Target, a TOBE domain-containing protein from Hyphomicrobiales: MGEANFLPAKVSRTAGDEAEVETALGRAVLPAAAFVSGSPVDGQAVTLCIRPEHFRSAQADEPTVSLGRGRITGSAFFGTHHRCHVAADGMVLTAHLPQTETPDVGAELDLRLTADSIVVLQDGAGV

Starting binder, a nanobody (VHH): QVQLQESGGGLVQAGGSLRLSCAASGNISSIIMRGWYRQAPGKEREFVAAIILESLTTYADSVKGRFTISRDNAKNTVYLQMNSLKPEDTAVYYCASNNPAYWGQGTQVTVSS

Predicted starting complex, target first:
């Protein structure tokens, strides 16, 4: 299932070694180092690349960044995890939840990651 | 933690080719991106090429059409095939992974005219 989420975003602010981006899920602060091809640029359209298996719960042992909340629109159990579709403002992300979770269609999910799990593409990457 | 080891650098005439390798070890499951950056004397480090996730590739404009990034997941290795080399490609080439959170030690590429 070689899956990835490609989340459109816009750089809303740069400061020091960080950048704030805005997506359909809301605003998030990312390290400038997440930007692959160069320093973040105010107003730049970018794409966040995220693996579905890298989403973490709010109770994770390590610091996480919230991208915002989405609503579960579908879920399937794959033995080791739940593969969930999560919708926000006209887009859909895929998230893997641990087998110990009980994802309910219609429930909200806080989409969290460690900062080093997010890679930001600044141009027509992948073309 | 991830360790990266570059190899394949050297001296080559303009128009020639080299292939760089970057072998990864350690916590491989955390890797989202592996890429190449370079730094010429007196210049800032600049992006060269990256492979993101399993297959998404991106290149700096100055190397498009001449350089190709690829991977061998069985060996946890990323390659940079550099063709049609020019003197301005002379630099230390660094492999990096993720945000780039981890860096290799660098390998020298020298392109003589």

Numbering ran sequentially along each chain, without an antibody scheme. The site centred on the target's hydrophobic strand residues Phe6, Cys49, Val119 and Leu121, bordered by Arg51, His54, Asp116, Ser117 and the stretch from Ala33 to Ser37. The starting binder covered the centre with Ile32 and Met33 of CDR1 and Ile52 and Leu53 of CDR2. Its framework met target Val36 and Ser37, and CDR3 lay against target Ala33, Ala34 and Asp116.

Every structure and binding effect described here was computed, not measured.

## Mutant 1

With isoleucine 32 to valine, leucine 56 to isoleucine and asparagine 99 to serine installed, the nanobody was predicted to be a superior binder. Ile56 settled against target Phe6, which leucine had only grazed. The smaller Val32 released target His54, which gained a hydrogen bond to the backbone of binder Ser29, while Ser99 kept only asparagine's contact with target Ala34. No single mutation could be credited, and all three entered the running best.

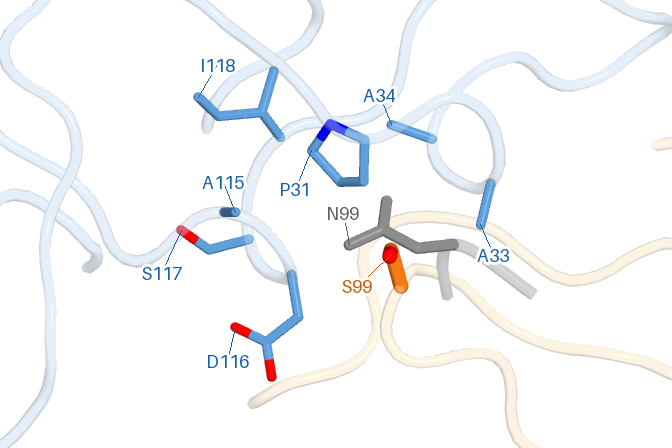
Asparagine 99 to serine near target Ala34 and Asp116, with the old side chain gray, the new one orange and target residues blue. Each close-up shows one of several predicted models, with close polar atoms joined by dashes; the text goes by what most predictions agree on, which may be fewer bonds.

## Mutant 2

For leucine 53 to asparagine, threonine 58 to glutamate and serine 99 to aspartate, the computed verdict was a heavy loss. The mutant could not be placed reliably. Binder Leu53 had covered target Ala4, Phe6, Cys49 and Arg51, and a polar amide probably suited that largely greasy patch poorly.

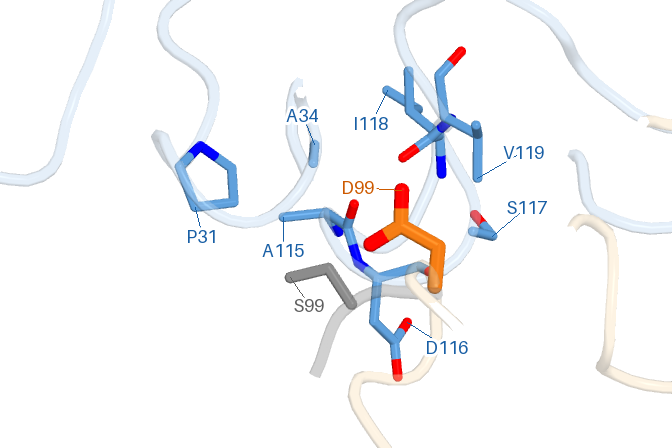
Serine 99 to aspartate, laid onto the earlier pose, near target Ala34 and Asp116.

## Mutant 3

Relative to the running best, glutamate 54 to aspartate, threonine 58 to tryptophan and asparagine 98 to lysine greatly weakened the predicted association. The shorter Asp54 lost the salt bridge to target Arg51, and Lys98 bonded to the target backbone at Ala33 instead of Asp116. Trp58 reached beyond target Leu121 to Gln122, Asp123 and Gly126, but a wider footprint there did not rescue the combination.

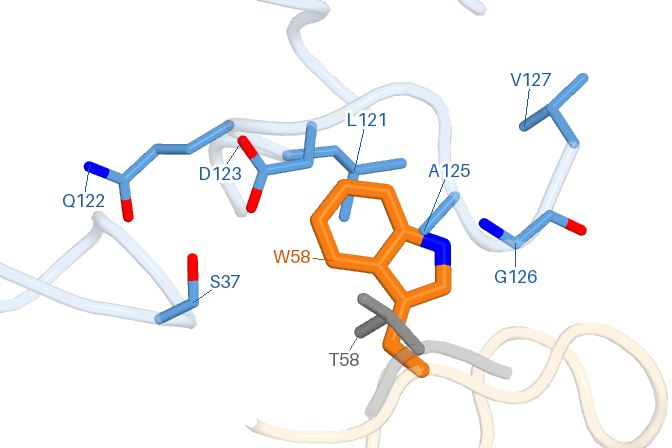
Threonine 58 to tryptophan beside target Leu121, Gln122 and Asp123.

## Mutant 4

Once isoleucine 56 to phenylalanine, asparagine 98 to aspartate and serine 99 to tyrosine were introduced, modelled binding became far weaker. No dependable complex emerged. Binder Asn98 had hydrogen-bonded to the backbone of target Asp116, and aspartate, lacking a side-chain donor and sharing that residue's charge, may have been a poor substitute.

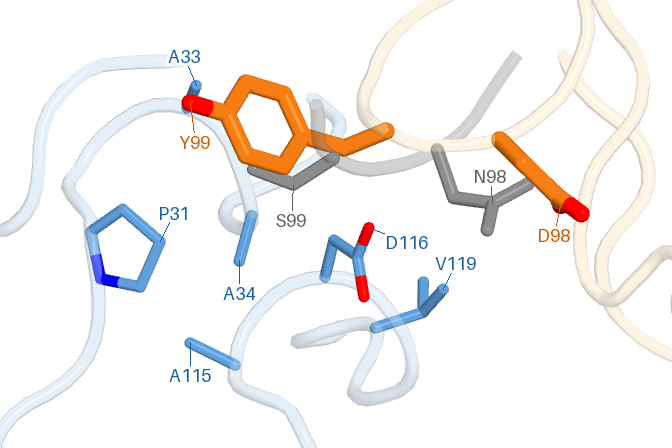
Serine 99 to tyrosine and asparagine 98 to aspartate near target Ala34 and Asp116.

## Mutant 5

The model said that isoleucine 52 to histidine, leucine 53 to methionine and asparagine 98 to arginine severely weakened the interface. The new contacts were uncertain. Binder Ile52 had rested on target Cys49, Val119 and Leu121, a nonpolar surface that presumably offered histidine's polar ring little.

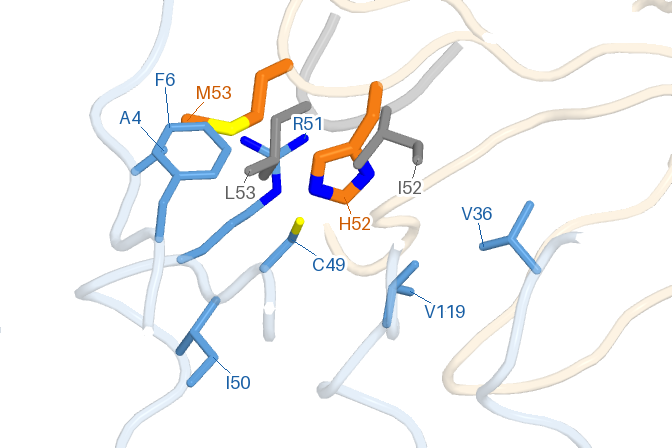
Leucine 53 to methionine and isoleucine 52 to histidine, overlaid on the earlier pose, by target Phe6, Cys49 and Val119.

## Mutant 6

With methionine 33 to phenylalanine, isoleucine 56 to glycine and proline 100 to isoleucine in place, the binder was predicted to be far inferior. Its position on the target was unresolved. Glycine removed the side chain that had met target Phe6, and a rigid ring may not have fitted where flexible methionine had touched target Val36 and Val119.

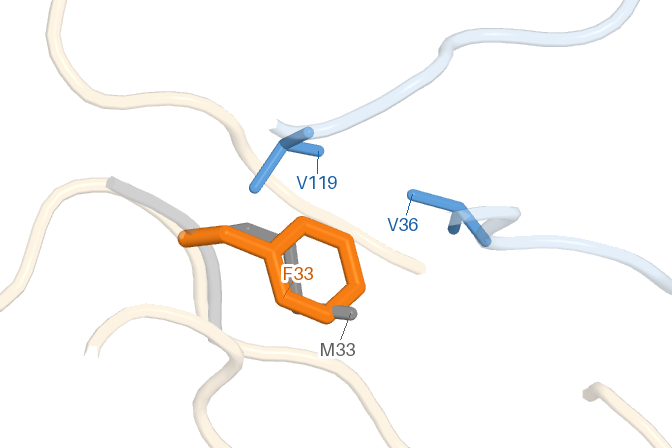
Methionine 33 to phenylalanine, laid onto the earlier pose, beside target Val36 and Val119.

## Mutant 7

The predicted verdict on serine 30 to glycine, isoleucine 52 to valine and leucine 53 to isoleucine was a loss. Val52 kept isoleucine's partners, but Ile53 no longer reached target Cys49. The backbone of binder Gly30 bonded to target Arg51 and His54, while binder Ser29 lost its bond to the latter. These mixed changes did not clearly explain the decline.

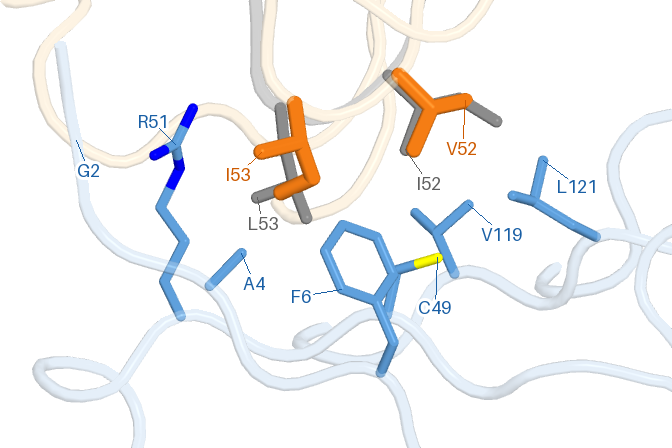
Leucine 53 to isoleucine and isoleucine 52 to valine against target Phe6, Cys49 and Leu121.

## Mutant 8

Compared with the running best, isoleucine 52 to leucine, isoleucine 56 to threonine and serine 99 to leucine sharply weakened the computed association. There was no trustworthy arrangement to inspect. Thr56 offered less nonpolar surface for target Phe6, and Leu99 may have crowded target Ala34, where serine had fitted.

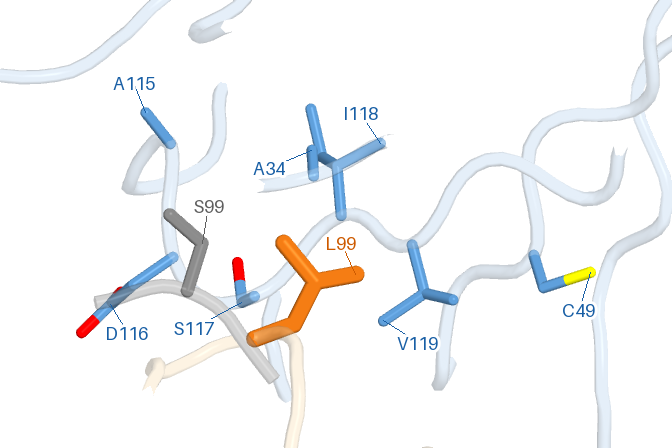
Serine 99 to leucine, overlaid on the earlier pose, near target Ala34 and Asp116.

## Mutant 9

After leucine 53 to phenylalanine, threonine 58 to isoleucine and serine 99 to glutamate went in, the nanobody became a much weaker predicted binder. It found no convincing fit. Phe53 may have been too bulky for leucine's place by target Cys49 and Arg51, and Glu99 risked repulsion from target Asp116.

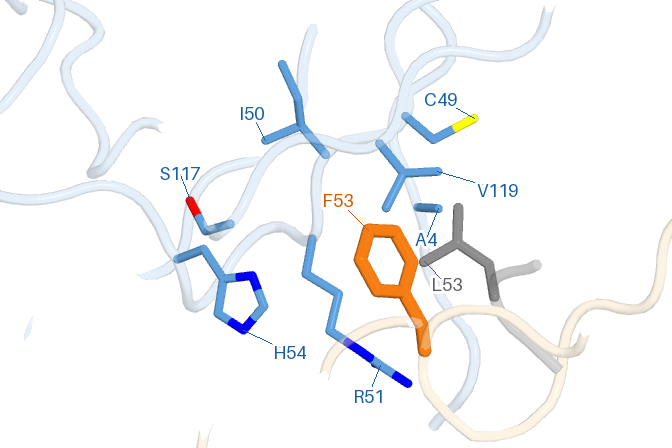
Leucine 53 to phenylalanine near target Ala4, Cys49 and Arg51.

## Mutant 10

According to the model, serine 30 to lysine, asparagine 98 to arginine and serine 99 to aspartate left a far weaker interface. The geometry was too uncertain to assign contacts. Binder Asn98 and Ser99 had sat against the target's Asp116 backbone and Ala34, respectively, and larger, charged replacements plausibly disturbed that close approach.

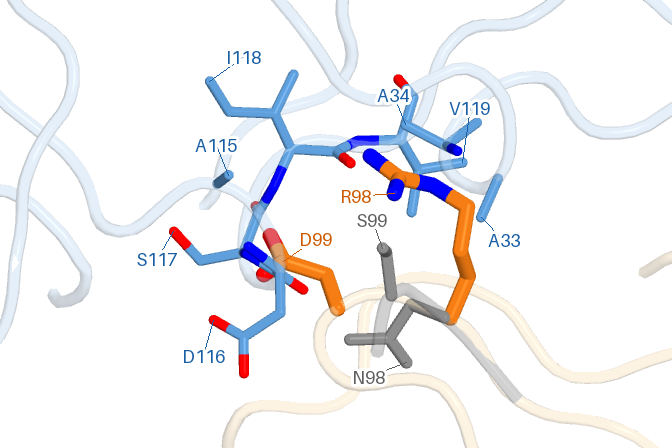
Serine 99 to aspartate and asparagine 98 to arginine, laid onto the earlier pose, by target Ala34 and Asp116.

## Mutant 11

Carrying isoleucine 31 to tyrosine, glutamate 54 to tryptophan and proline 100 to lysine, the binder was expected to be inferior. Target Arg51 lost both its hydrogen bond to the binder backbone at 31 and its salt bridge to binder Glu54. Lys100 touched target Ala33 and bonded to the backbone of target Phe35, where proline had made no lasting contact, but losses elsewhere apparently counted for more.

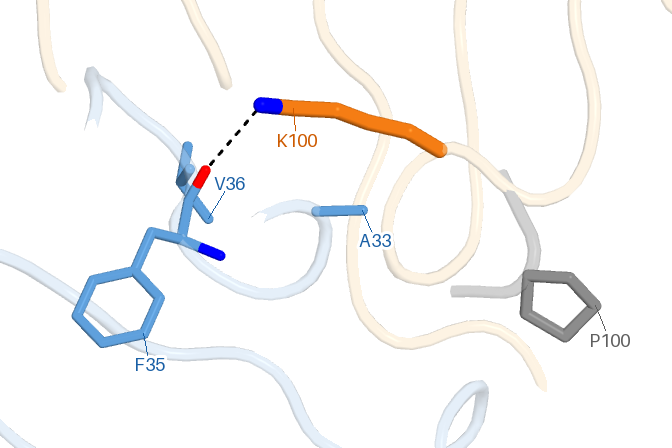
Proline 100 to lysine near target Ala33 and Phe35, with the old binder laid onto the new pose.

## Mutant 12

Isoleucine 56 to glutamate, threonine 58 to tyrosine and serine 99 to lysine were assessed together, and the prediction was a large loss. No binding mode could be assigned with confidence. Glu56 put a charge where isoleucine had met target Phe6, a likely mismatch, though the other two mutations could also have contributed.

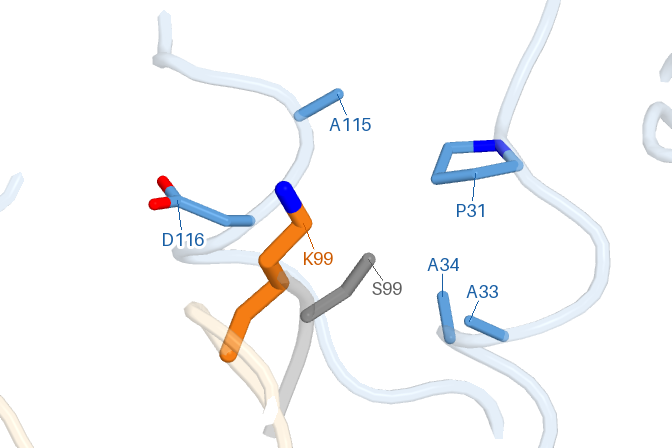
Serine 99 to lysine near target Ala33, Ala34 and Asp116.

## Mutant 13

Relative to the running best, still mutant 1, isoleucine 52 to valine, threonine 58 to arginine and proline 100 to lysine strengthened the predicted association. Unlike proline, Lys100 hydrogen-bonded to the target backbone at Ala33 and Phe35, whose carbonyls would suit an ammonium group. Val52 retained target Cys49, Val119 and Leu121, whereas Arg58 only brushed the leucine that threonine had leaned on. Binder Glu54 lost its salt bridge to target Arg51.

Lys100 was a plausible source of the gain, but it was never tested alone and had also appeared in the weaker mutant 11. All three mutations were carried forward.

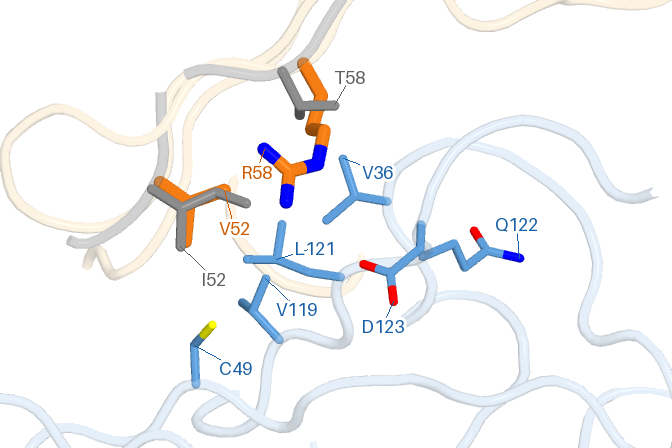
Isoleucine 52 to valine and threonine 58 to arginine by target Cys49, Val119, Leu121 and Asp123.

## Mutant 14

Once serine 29 to asparagine, valine 52 to isoleucine and leucine 53 to isoleucine were introduced, predicted binding was neither appreciably tighter nor weaker. Asn29 kept the bond to target His54, made through the binder's backbone, and Ile53 kept leucine's partners. Ile52 lost target Val119, and binder Lys100 lost its bond to target Ala33, at no evident net cost. Mutant 13 remained the running best.

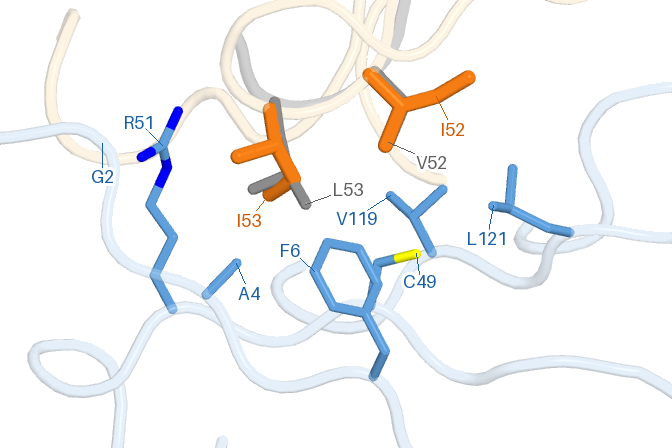
Leucine 53 to isoleucine and valine 52 to isoleucine against target Phe6, Cys49 and Leu121.

## Mutant 15

The model indicated that serine 29 to tyrosine, asparagine 98 to tyrosine and lysine 100 to asparagine greatly weakened the interface. The shorter Asn100 still touched target Ala33 but lacked lysine's hydrogen bonds. Tyr98 spread over target Ala33, Ala34 and Asp116 and bonded to the target backbone at Ala115 instead of Asp116, while binder Ser99 lost target Ala34. The salt bridge from binder Glu54 returned, seemingly without making up for the rearranged CDR3 contacts.

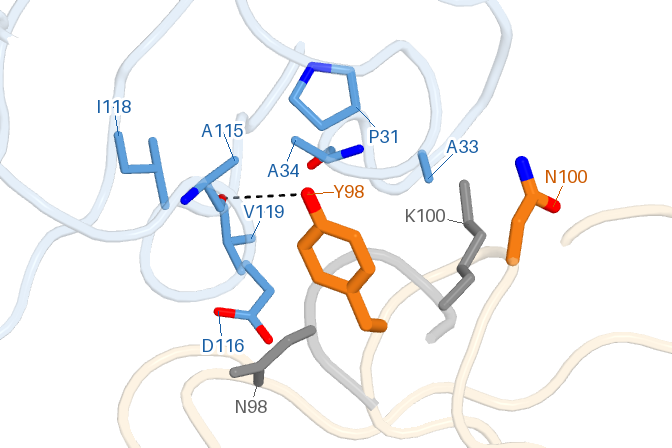
Asparagine 98 to tyrosine and lysine 100 to asparagine near target Ala33, Ala115 and Asp116.

## Mutant 16

With valine 32 to isoleucine, serine 99 to asparagine and alanine 101 to arginine installed, the binder was predicted to be roughly equivalent. Arg101 formed a salt bridge with target Asp116, where alanine had no stable partner. Ile32 added target His54 and Ser117, and Asn99 added target Ala33, but the backbone of binder Ile31 lost its bond to target Arg51. Why the extra contacts brought no gain was unclear, and the mutations were not kept.

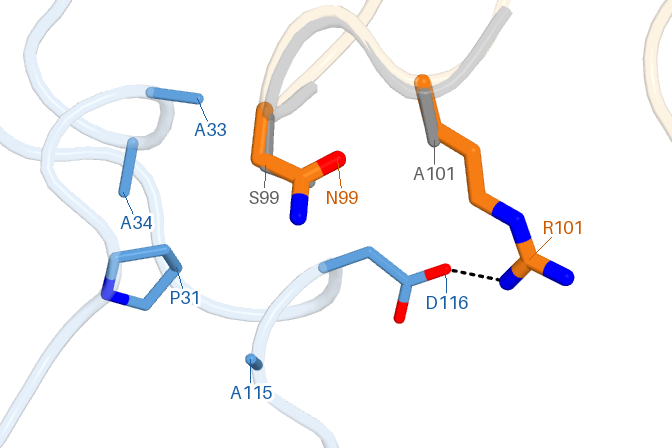
Serine 99 to asparagine and alanine 101 to arginine near target Ala33, Ala34 and Asp116.

## What the predictions favored

The overall best was mutant 13, predicted to bind far better than the start: QVQLQESGGGLVQAGGSLRLSCAASGNISSIVMRGWYRQAPGKEREFVAAIVLESITRYADSVKGRFTISRDNAKNTVYLQMNSLKPEDTAVYYCASNSKAYWGQGTQVTVSS

It carried Val32, Ile56 and Ser99 from mutant 1, together with Val52, Arg58 and Lys100. Its interface was modelled with confidence, although binder Arg71 lay near the like-charged target Arg51.

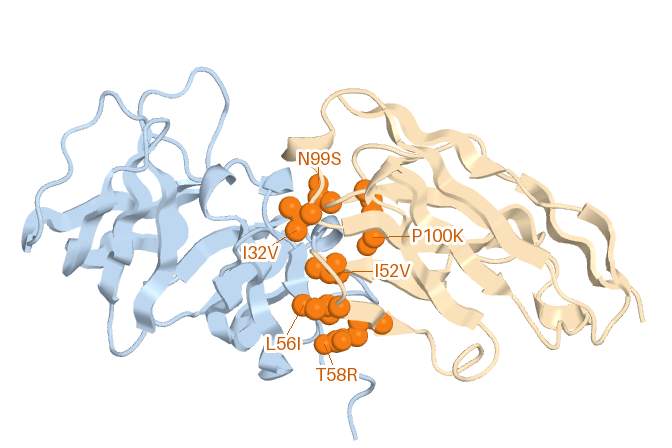
The whole final complex, with the target pale blue, the binder pale orange and side chains that differ from the start as orange spheres.

Since mutations always came in threes, preferences at single positions remained inferences. At the centre, the predictions favored moderately sized aliphatic binder residues: valine or isoleucine at 52 over target Cys49 and Leu121, leucine or perhaps isoleucine at 53 by target Ala4 and Phe6, and isoleucine at 56 against target Phe6. Binder Val32 and Met33 covered target Val119, while framework Tyr37 and Phe47, never varied, held target Val36.

At the rim, they favored hydrogen bonds involving backbone. The binder's main chain at 29 and 31 met target His54 and Arg51, its Asn98 met the backbone of target Asp116, and its Lys100 reached the backbone of target Ala33 and Phe35. Binder position 99 did best with a small, neutral serine or asparagine. Salt bridges were no reliable guide, as the best design did without the one to target Arg51.

The predictions disfavored combinations that replaced binder Asn98, put charge or bulk at 99, or placed polar or aromatic side chains at 52, 53 or 56.